# Fitting a nanobody to a VRR-NUC domain

How does a binder grip a surface that mixes oily side chains, exposed backbone and charged groups? Burying nonpolar atoms is generally favorable, but polar atoms that lose their water need new partners. That is the problem posed by this site on a bacterial VRR-NUC domain-containing protein.

Target sequence: MPRNMPPTDGYPSEHLEQVQLVAMVEAAYPREAAMLFAIPNGGDRNVLVAVKLKKEGVRRGVPDMFLALPRGGWHGLFIEMKRRRGGVVSREQKEYIAALNAAGYRACVCRGCDEAFEAIRNYLK

Starting nanobody: QVQLVESGGGSVQPGESLRLSCQASGRTSSIFPMAWYRQAPGKQRELVARIFGNGGTAYGDSAWGRFTISRDNTRNTVYLQMTSLNVEDTAVYYCNGEDILNVYASDGNDYWGRGTQVTVSS

In silico complex, binder last:
């Protein structure tokens, strides 16, 4: 199933949730928003594309977004965006999040833009 | 499933030292990083020190240069060595730990102890 197909259950896609999150952060935290950026992943894959992306440093399980501001002893905040319902957190994602936390980065999974915005608000306090 | 119990608080005079301990019990293998926070009367809770799973540390502004966080993984215990204490260090000190296997932001993935009182008075 192509990644940008609308889900059939009526909930927004991860893409739509991430777009909304960016807009919310830009409105509420305009200075800090410059330090929030997406970590692109590969799209459709064949063997040649997968090898190219791996050599370029794409890694399975890396979260979707990073806020590059240190707060509360943390070196930054990683966010894995999921839909409000139906999102799956892979083993690779859980392992990467655990490794990030151990290395001094806050990292978490957020189900929808409201959760992600709250996580950012709490992080920036 | 995880309990954090602080100890080592008490009353001391300015310039003296204290060592706080936080013992973790229960299912503790995934509780990283750990931290000390404090809250003085009328003030917000603030970070004192944090220790990460890789052994790295971070300190709040009030603690740097005077306090040291360390961990003994074989005893599931985190310590805060406090030196050169002054009256402004009077507060309840709280141990905090986070469960790195509970990855969801919304699920309340951290644990707090009840706190231990530190009182510095002349």
């Amino acid at each position: 199933m192509p990644r940008n197909m609308p889900p059939t259950d009526g909930y927004p896609s991860e893409h739509l949730e991430q777009v909304q999150l960016v807009a919310m952060v830009e409105a509420a935290y305009p200075r800090e928003a410059a330090m929030l950026f997406a970590i692109p992943n590969g799209g459709d894959r064949n063997v040649l594309v997968a090898v190219k992306l791996k050599k370029e440093g794409v890694r399975r399980g890396v979260p979707d977004m990073f806020l590059a501001l240190p707060r509360g002893g943390w070196h930054g905040l990683f966010i894995e965006m999921k839909r409000r319902r139906g999102g799956v957190v892979s083993r690779e994602q859980k392992e990467y999040i655990a490794a990030l936390n151990a290395a001094g980065y806050r990292a978490c999974v957020c189900r929808g833009c409201d959760e992600a915005f709250e996580a950012i608000r709490n992080y920036l306090k | 499933q995880v309990q954090l119990v602080e100890s080592g608080g008490g009353s001391v005079q300015p310039g003296e030292s204290l060592r706080l301990s936080c013992q973790a019990s229960g299912r503790t293998s995934s509780i990283f990083p750990m931290a000390w926070y404090r809250q003085a009367p009328g003030k917000q809770r603030e970070l004192v020190a944090r220790i990460f799973g890789n052994g790295g540390t971070a300190y709040g502004d009030s603690a740097w240069g005077r306090f040291t966080i360390s961990r003994d993984n074989t005893r599931n215990t985190v310590y805060l060595q406090m030196t050169s204490l002054n009256v402004e260090d009077t507060a309840v000190y709280y141990c905090n730990g986070e469960d790195i296997l509970n990855v969801y932001a919304s699920d309340g993935n951290d644990y707090w102890g009840r706190g231990t009182q530190v009182t510095v008075s002349s």

Every structure and binding outcome here comes from prediction, not measurement. Numbering runs sequentially along each chain, without an antibody scheme. Substitutions are always in the binder, and each round starts from the parent sequence, the best design so far.

## CDR3 against the helix and strand

Round 1 makes I100P and V103I. Binder I100 rests on target A98, while V103 nestles against target K94, I97 and V109, hydrogen-bonding backbone to backbone with V109. Is this an improvement or a regression in predicted binding?

Result: An improvement, and both substitutions carry forward. P100 only grazes target A98, and I103 keeps valine's contacts. Proline may stiffen the loop and isoleucine may fill the nonpolar patch better, but their effects are not separated.

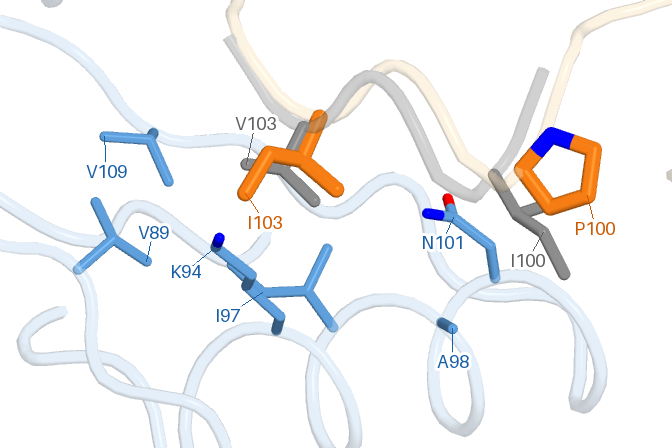
V103I and I100P near target K94, I97, A98 and V109, with old side chains gray, new ones orange and target residues blue. In every panel, a dashed line is a polar contact in that particular model; the text goes by what most predictions agree on, which may be fewer bonds.

## CDR1, CDR2 and CDR3 around the helix end

Round 2 combines G53I with I103V. Binder G53 shares a backbone hydrogen bond with target A102, and I103 occupies the target's K94/I97/V109 patch. How is the variant expected to bind compared with the parent sequence?

Result: Far more weakly, with no reliable pose. A side chain at binder position 53 may obstruct the close backbone approach, though I103V could contribute.

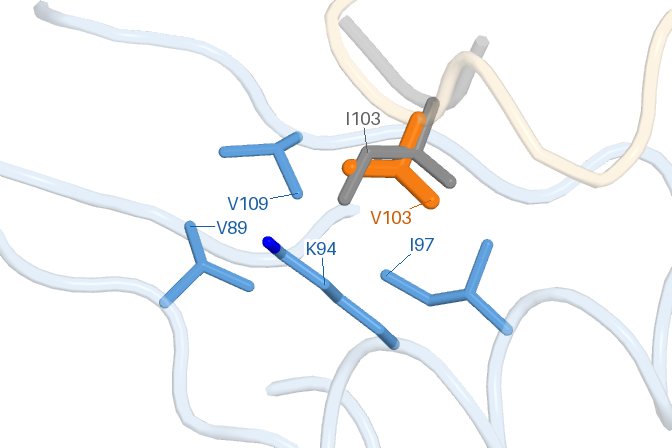
I103V beside target K94, I97 and V109.

Round 3 pairs P33Y with I103V. Binder P33 touches target W74 and N101, while I103 sits in its patch. Is this variant predicted to be the better binder?

Result: No, predicted far worse. Its placement is uncertain, so crowding by the bulky tyrosine is only a possibility.

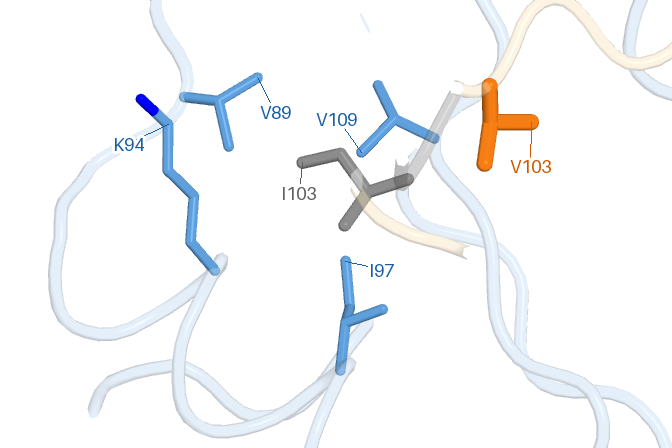
I103V, laid onto the earlier design's pose, near target K94, I97 and V109.

Round 4 tries F52G with I103V. Binder F52 lies against target W74, H75 and G104, and I103 against the patch. Is the variant likely to gain or lose affinity?

Result: Predicted to lose a great deal, and no convincing complex emerges. Both substitutions remove carbon atoms, perhaps leaving gaps in the interface.

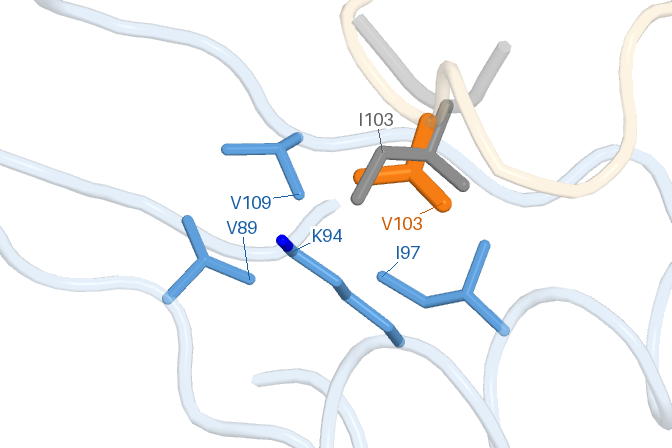
I103V with target V89, K94, I97 and V109.

Round 5 makes R50Q, G53Y and I103L. Binder R50 hydrogen-bonds to the backbone of target G72 and leans on target W74, G53 bonds to target A102, and I103 fills the patch. Would the variant be expected to bind less well?

Result: Yes, far less well, without a dependable pose. Glutamine may lack arginine's reach, and tyrosine or leucine may fit poorly.

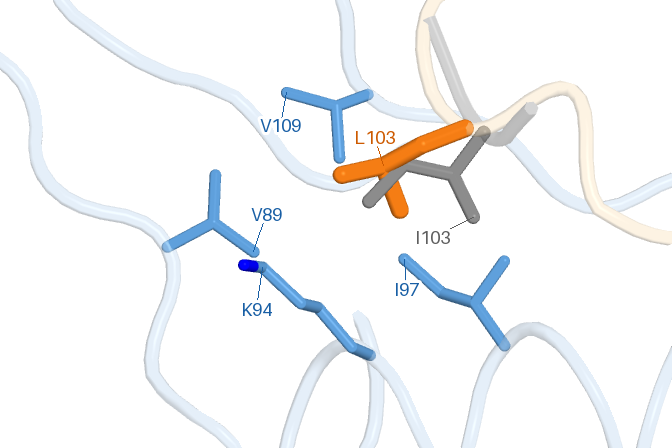
I103L beside target K94, I97 and V109.

Round 6 introduces G53N and P100W. Binder G53 bonds to target A102, and P100 brushes target A98. After these substitutions, how well is the nanobody predicted to bind?

Result: Much less well than before. The pose is unresolved, but both positions lie near the target helix, where larger residues may lack room.

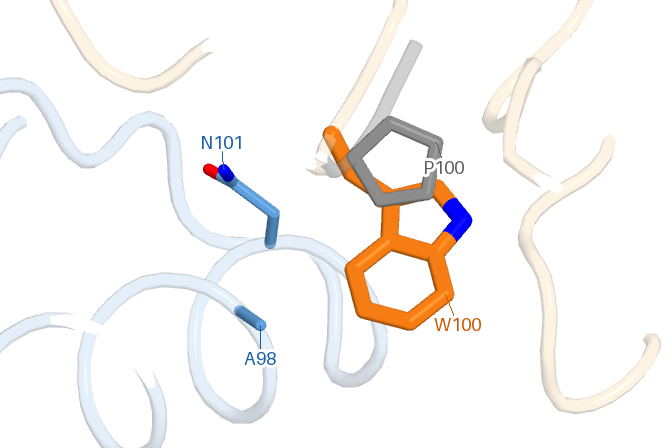
P100W near target A98 and N101.

Round 7 makes F52S, N54W and I103G. Binder F52 touches target W74, H75 and G104, N54 contacts target A102 and bonds to its backbone, and I103 covers the patch. Is predicted binding improved, or does it regress?

Result: A large regression, with no trustworthy pose. Glycine presumably leaves the patch uncovered, although either CDR2 substitution could also hurt.

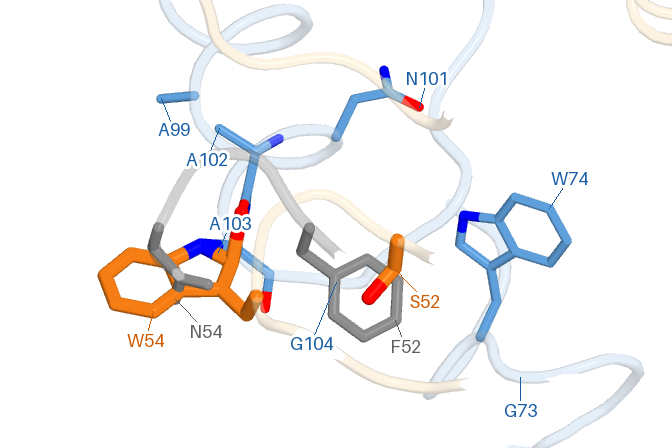
F52S and N54W near target W74, A102, A103 and G104.

## The target loops and the charged edge

Round 8 makes F52N, L101R and Y104E. Binder F52 touches target W74, H75 and G104, L101 has no steady partner, and Y104 lies on target V89, V109 and R111. How does modelled binding compare with that of the parent sequence?

Result: It is tighter, and all three carry forward. N52 hydrogen-bonds to the backbone of target A103 and sits against target A103 and G104. R101 reaches target A98, while E104 still touches target V109 and forms a salt bridge with target R111.

Elsewhere, binder P100 settles onto target N101 and A102, bonding to N101 through its own backbone. Binder N54 loses its hold on target A102, and binder S106 its bond to target R111. The new polar pairings plausibly outweigh these losses, though no substitution is tested alone.

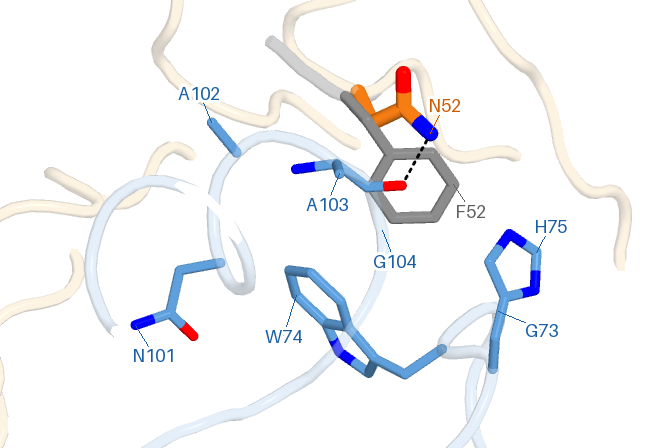
F52N among target W74, H75, A103 and G104.

Round 9 tries G53E, P100I and S106N. Binder G53 bonds to target A102, P100 rests on target N101 and A102, and S106 skims target E115. Is this predicted to be the better binder?

Result: No, predicted far worse, and it cannot be placed reliably. Changing both glycine and proline may disrupt the fit around the helix end.

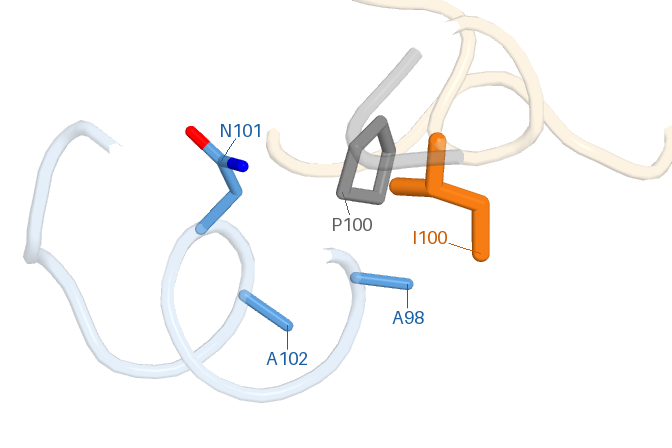
P100I beside target A98, N101 and A102.

Round 10 makes N102V and D110S, at CDR3 positions with no lasting target contact. Is affinity likely to rise or fall?

Result: Predicted to rise, and both join the parent sequence. V102 just brushes target N101, S110 has no steady partner, and binder R101 loses contact with target A98. These contacts do not explain the gain.

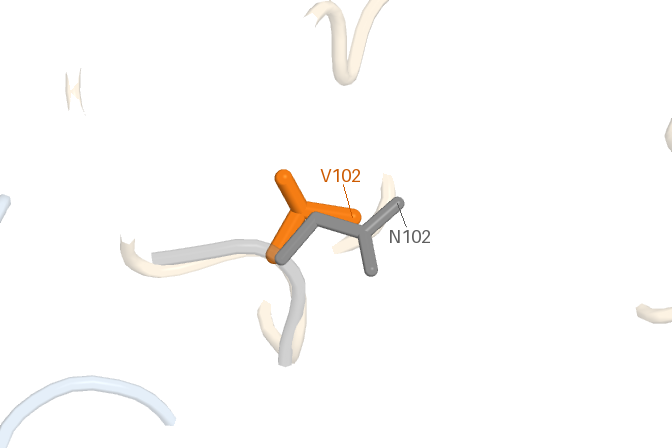
N102V, with no target residue close enough to draw.

## The helix face and its surroundings

Round 11 restores starting residues with N52F, P100I and I103V. Binder N52 bonds to target A103, P100 to target N101, and I103 occupies the patch. Would this variant be expected to bind less well?

Result: Yes, far less well. F52 touches target W74 and G104, I100 touches target A98 and N101, and V103 keeps the patch contacts. Binder N54 regains its bond to target A102, but binder P33 and A105 lose contact with target A102 and C110, respectively. Losing the hydrogen bonds from binder positions 52 and 100 may contribute.

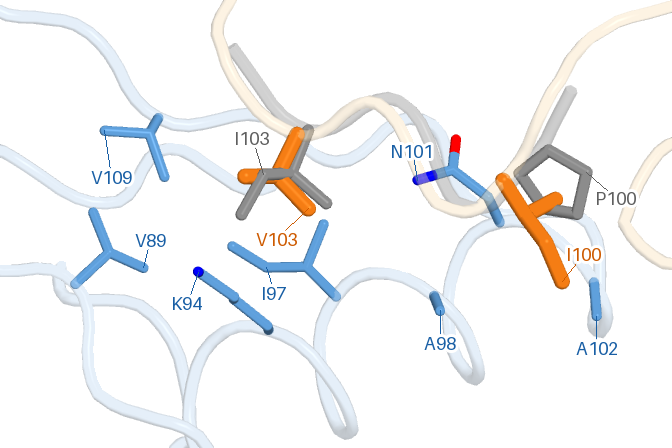
I103V and P100I near target I97, A98, N101 and V109.

Round 12 combines N54T and I103R. Binder N54 lightly touches target A102 and A103, and I103 lies against target K94, I97 and V109. How well is the nanobody now predicted to bind?

Result: Much less well than before. T54 stays peripheral. R103 keeps the backbone bond but loses packing against target I97 and V109, and brings positive charge close to target K94. Binder E104 also nears the like-charged target E115. Repulsion and poorer packing are plausible causes.

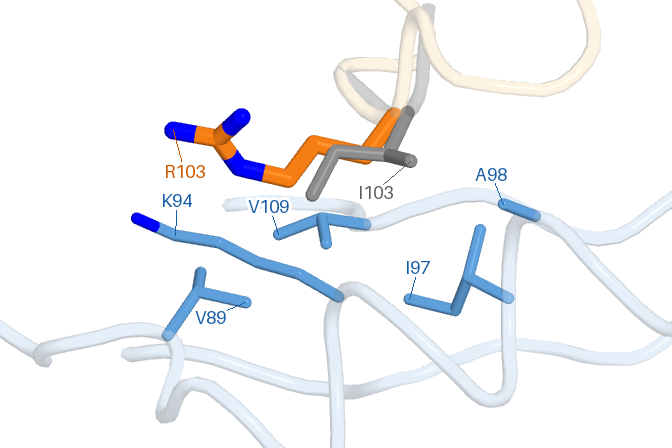
I103R beside target K94, I97 and V109.

Round 13 makes P100I, I103V and D107E. Binder P100 contacts target N101 and A102, I103 fills the patch, and D107 has no steady partner. Is this a predicted improvement or regression?

Result: A large regression. I100 touches target A98 and N101 without the hydrogen bond, V103 keeps its neighbors, and E107 stays unengaged. Binder P33, N52 and E98 lose packing against target A102, A103 and W74, respectively. Together with rounds 1 and 11, this suggests that the P100 and I103 pair supports the wider fit.

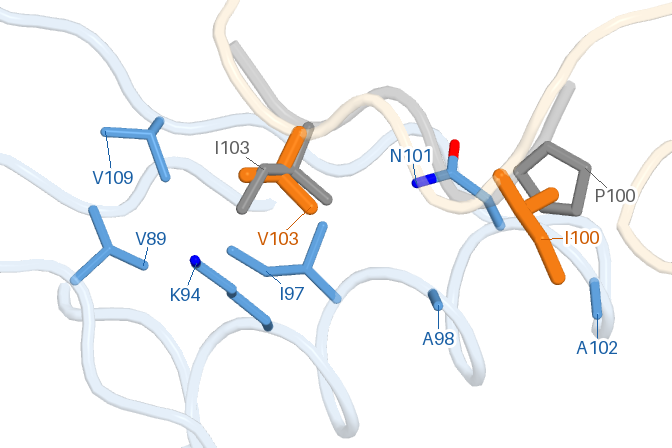
I103V and P100I with target K94, N101, A102 and V109.

Round 14 tries I31N, I103T and S106P. Binder I31 grazes target A102, S106 grazes target E115, and I103 sits in the patch. How should this variant bind relative to the parent sequence?

Result: Far more weakly by prediction, with no settled pose. Threonine may be too small and polar for the patch, and proline could distort the nearby backbone pairing.

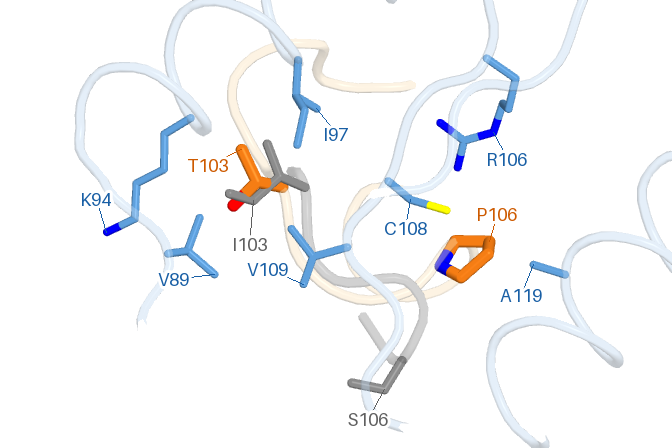
I103T and S106P near target I97, C108 and V109.

## CDR2 and the glycine loop

Round 15 makes R50E, N52H and G53L. These binder residues hydrogen-bond to the target backbone at G72, A103 and A102, respectively. Is the variant predicted to bind better?

Result: No, predicted far worse. The pose shifts and those bonds disappear. E50 touches target G72, H52 touches target G73, and L53 only skims the surface around target A102. Binder P33, L47 and A58 also lose contacts, suggesting that CDR2 helps position the whole nanobody.

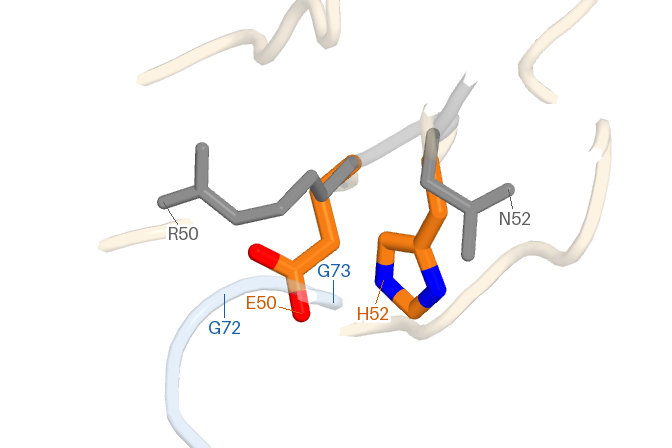
N52H and R50E near target G72 and G73, with the old binder laid onto the new pose.

## The whole interface

The best design carries F52N, I100P, L101R, N102V, V103I, Y104E and D110S. It has a confidently modelled interface and is predicted to bind far better than the starting nanobody.

Final sequence: QVQLVESGGGSVQPGESLRLSCQASGRTSSIFPMAWYRQAPGKQRELVARINGNGGTAYGDSAWGRFTISRDNTRNTVYLQMTSLNVEDTAVYYCNGEDPRVIEASDGNSYWGRGTQVTVSS

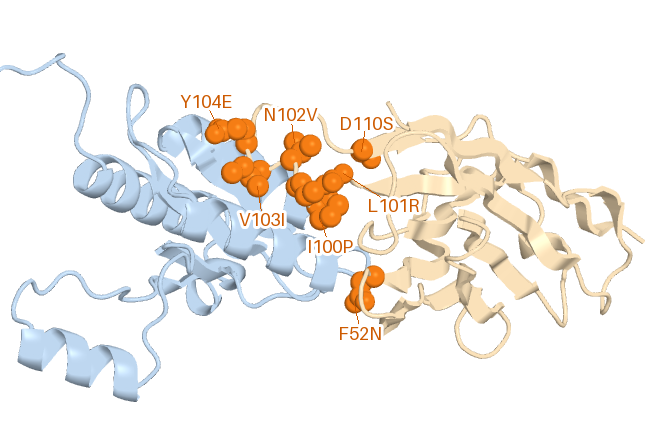
The final complex, with the target pale blue, the binder pale orange and side chains that differ from the start as orange spheres.

The predictions favor a binder that satisfies the target's exposed backbone: R50 bonds to target G72, N52 to target A103, G53 to target A102, and I103 and A105 to target V109. Around these bonds, binder P33 rests on target W74, and binder L47 and A58 on target G72 and G73.

In CDR3, they favor proline at 100 together with nonpolar, branched isoleucine at 103, and acidic residues at 98 and 104 facing target R106 and R111. Because substitutions always arrive in groups, individual preferences remain inferences. With that caution, the predictions argue against any side chain at binder position 53, bulky rings at 33 or 100, very small residues at 52, replacing R50, and small, polar or positively charged residues at 103.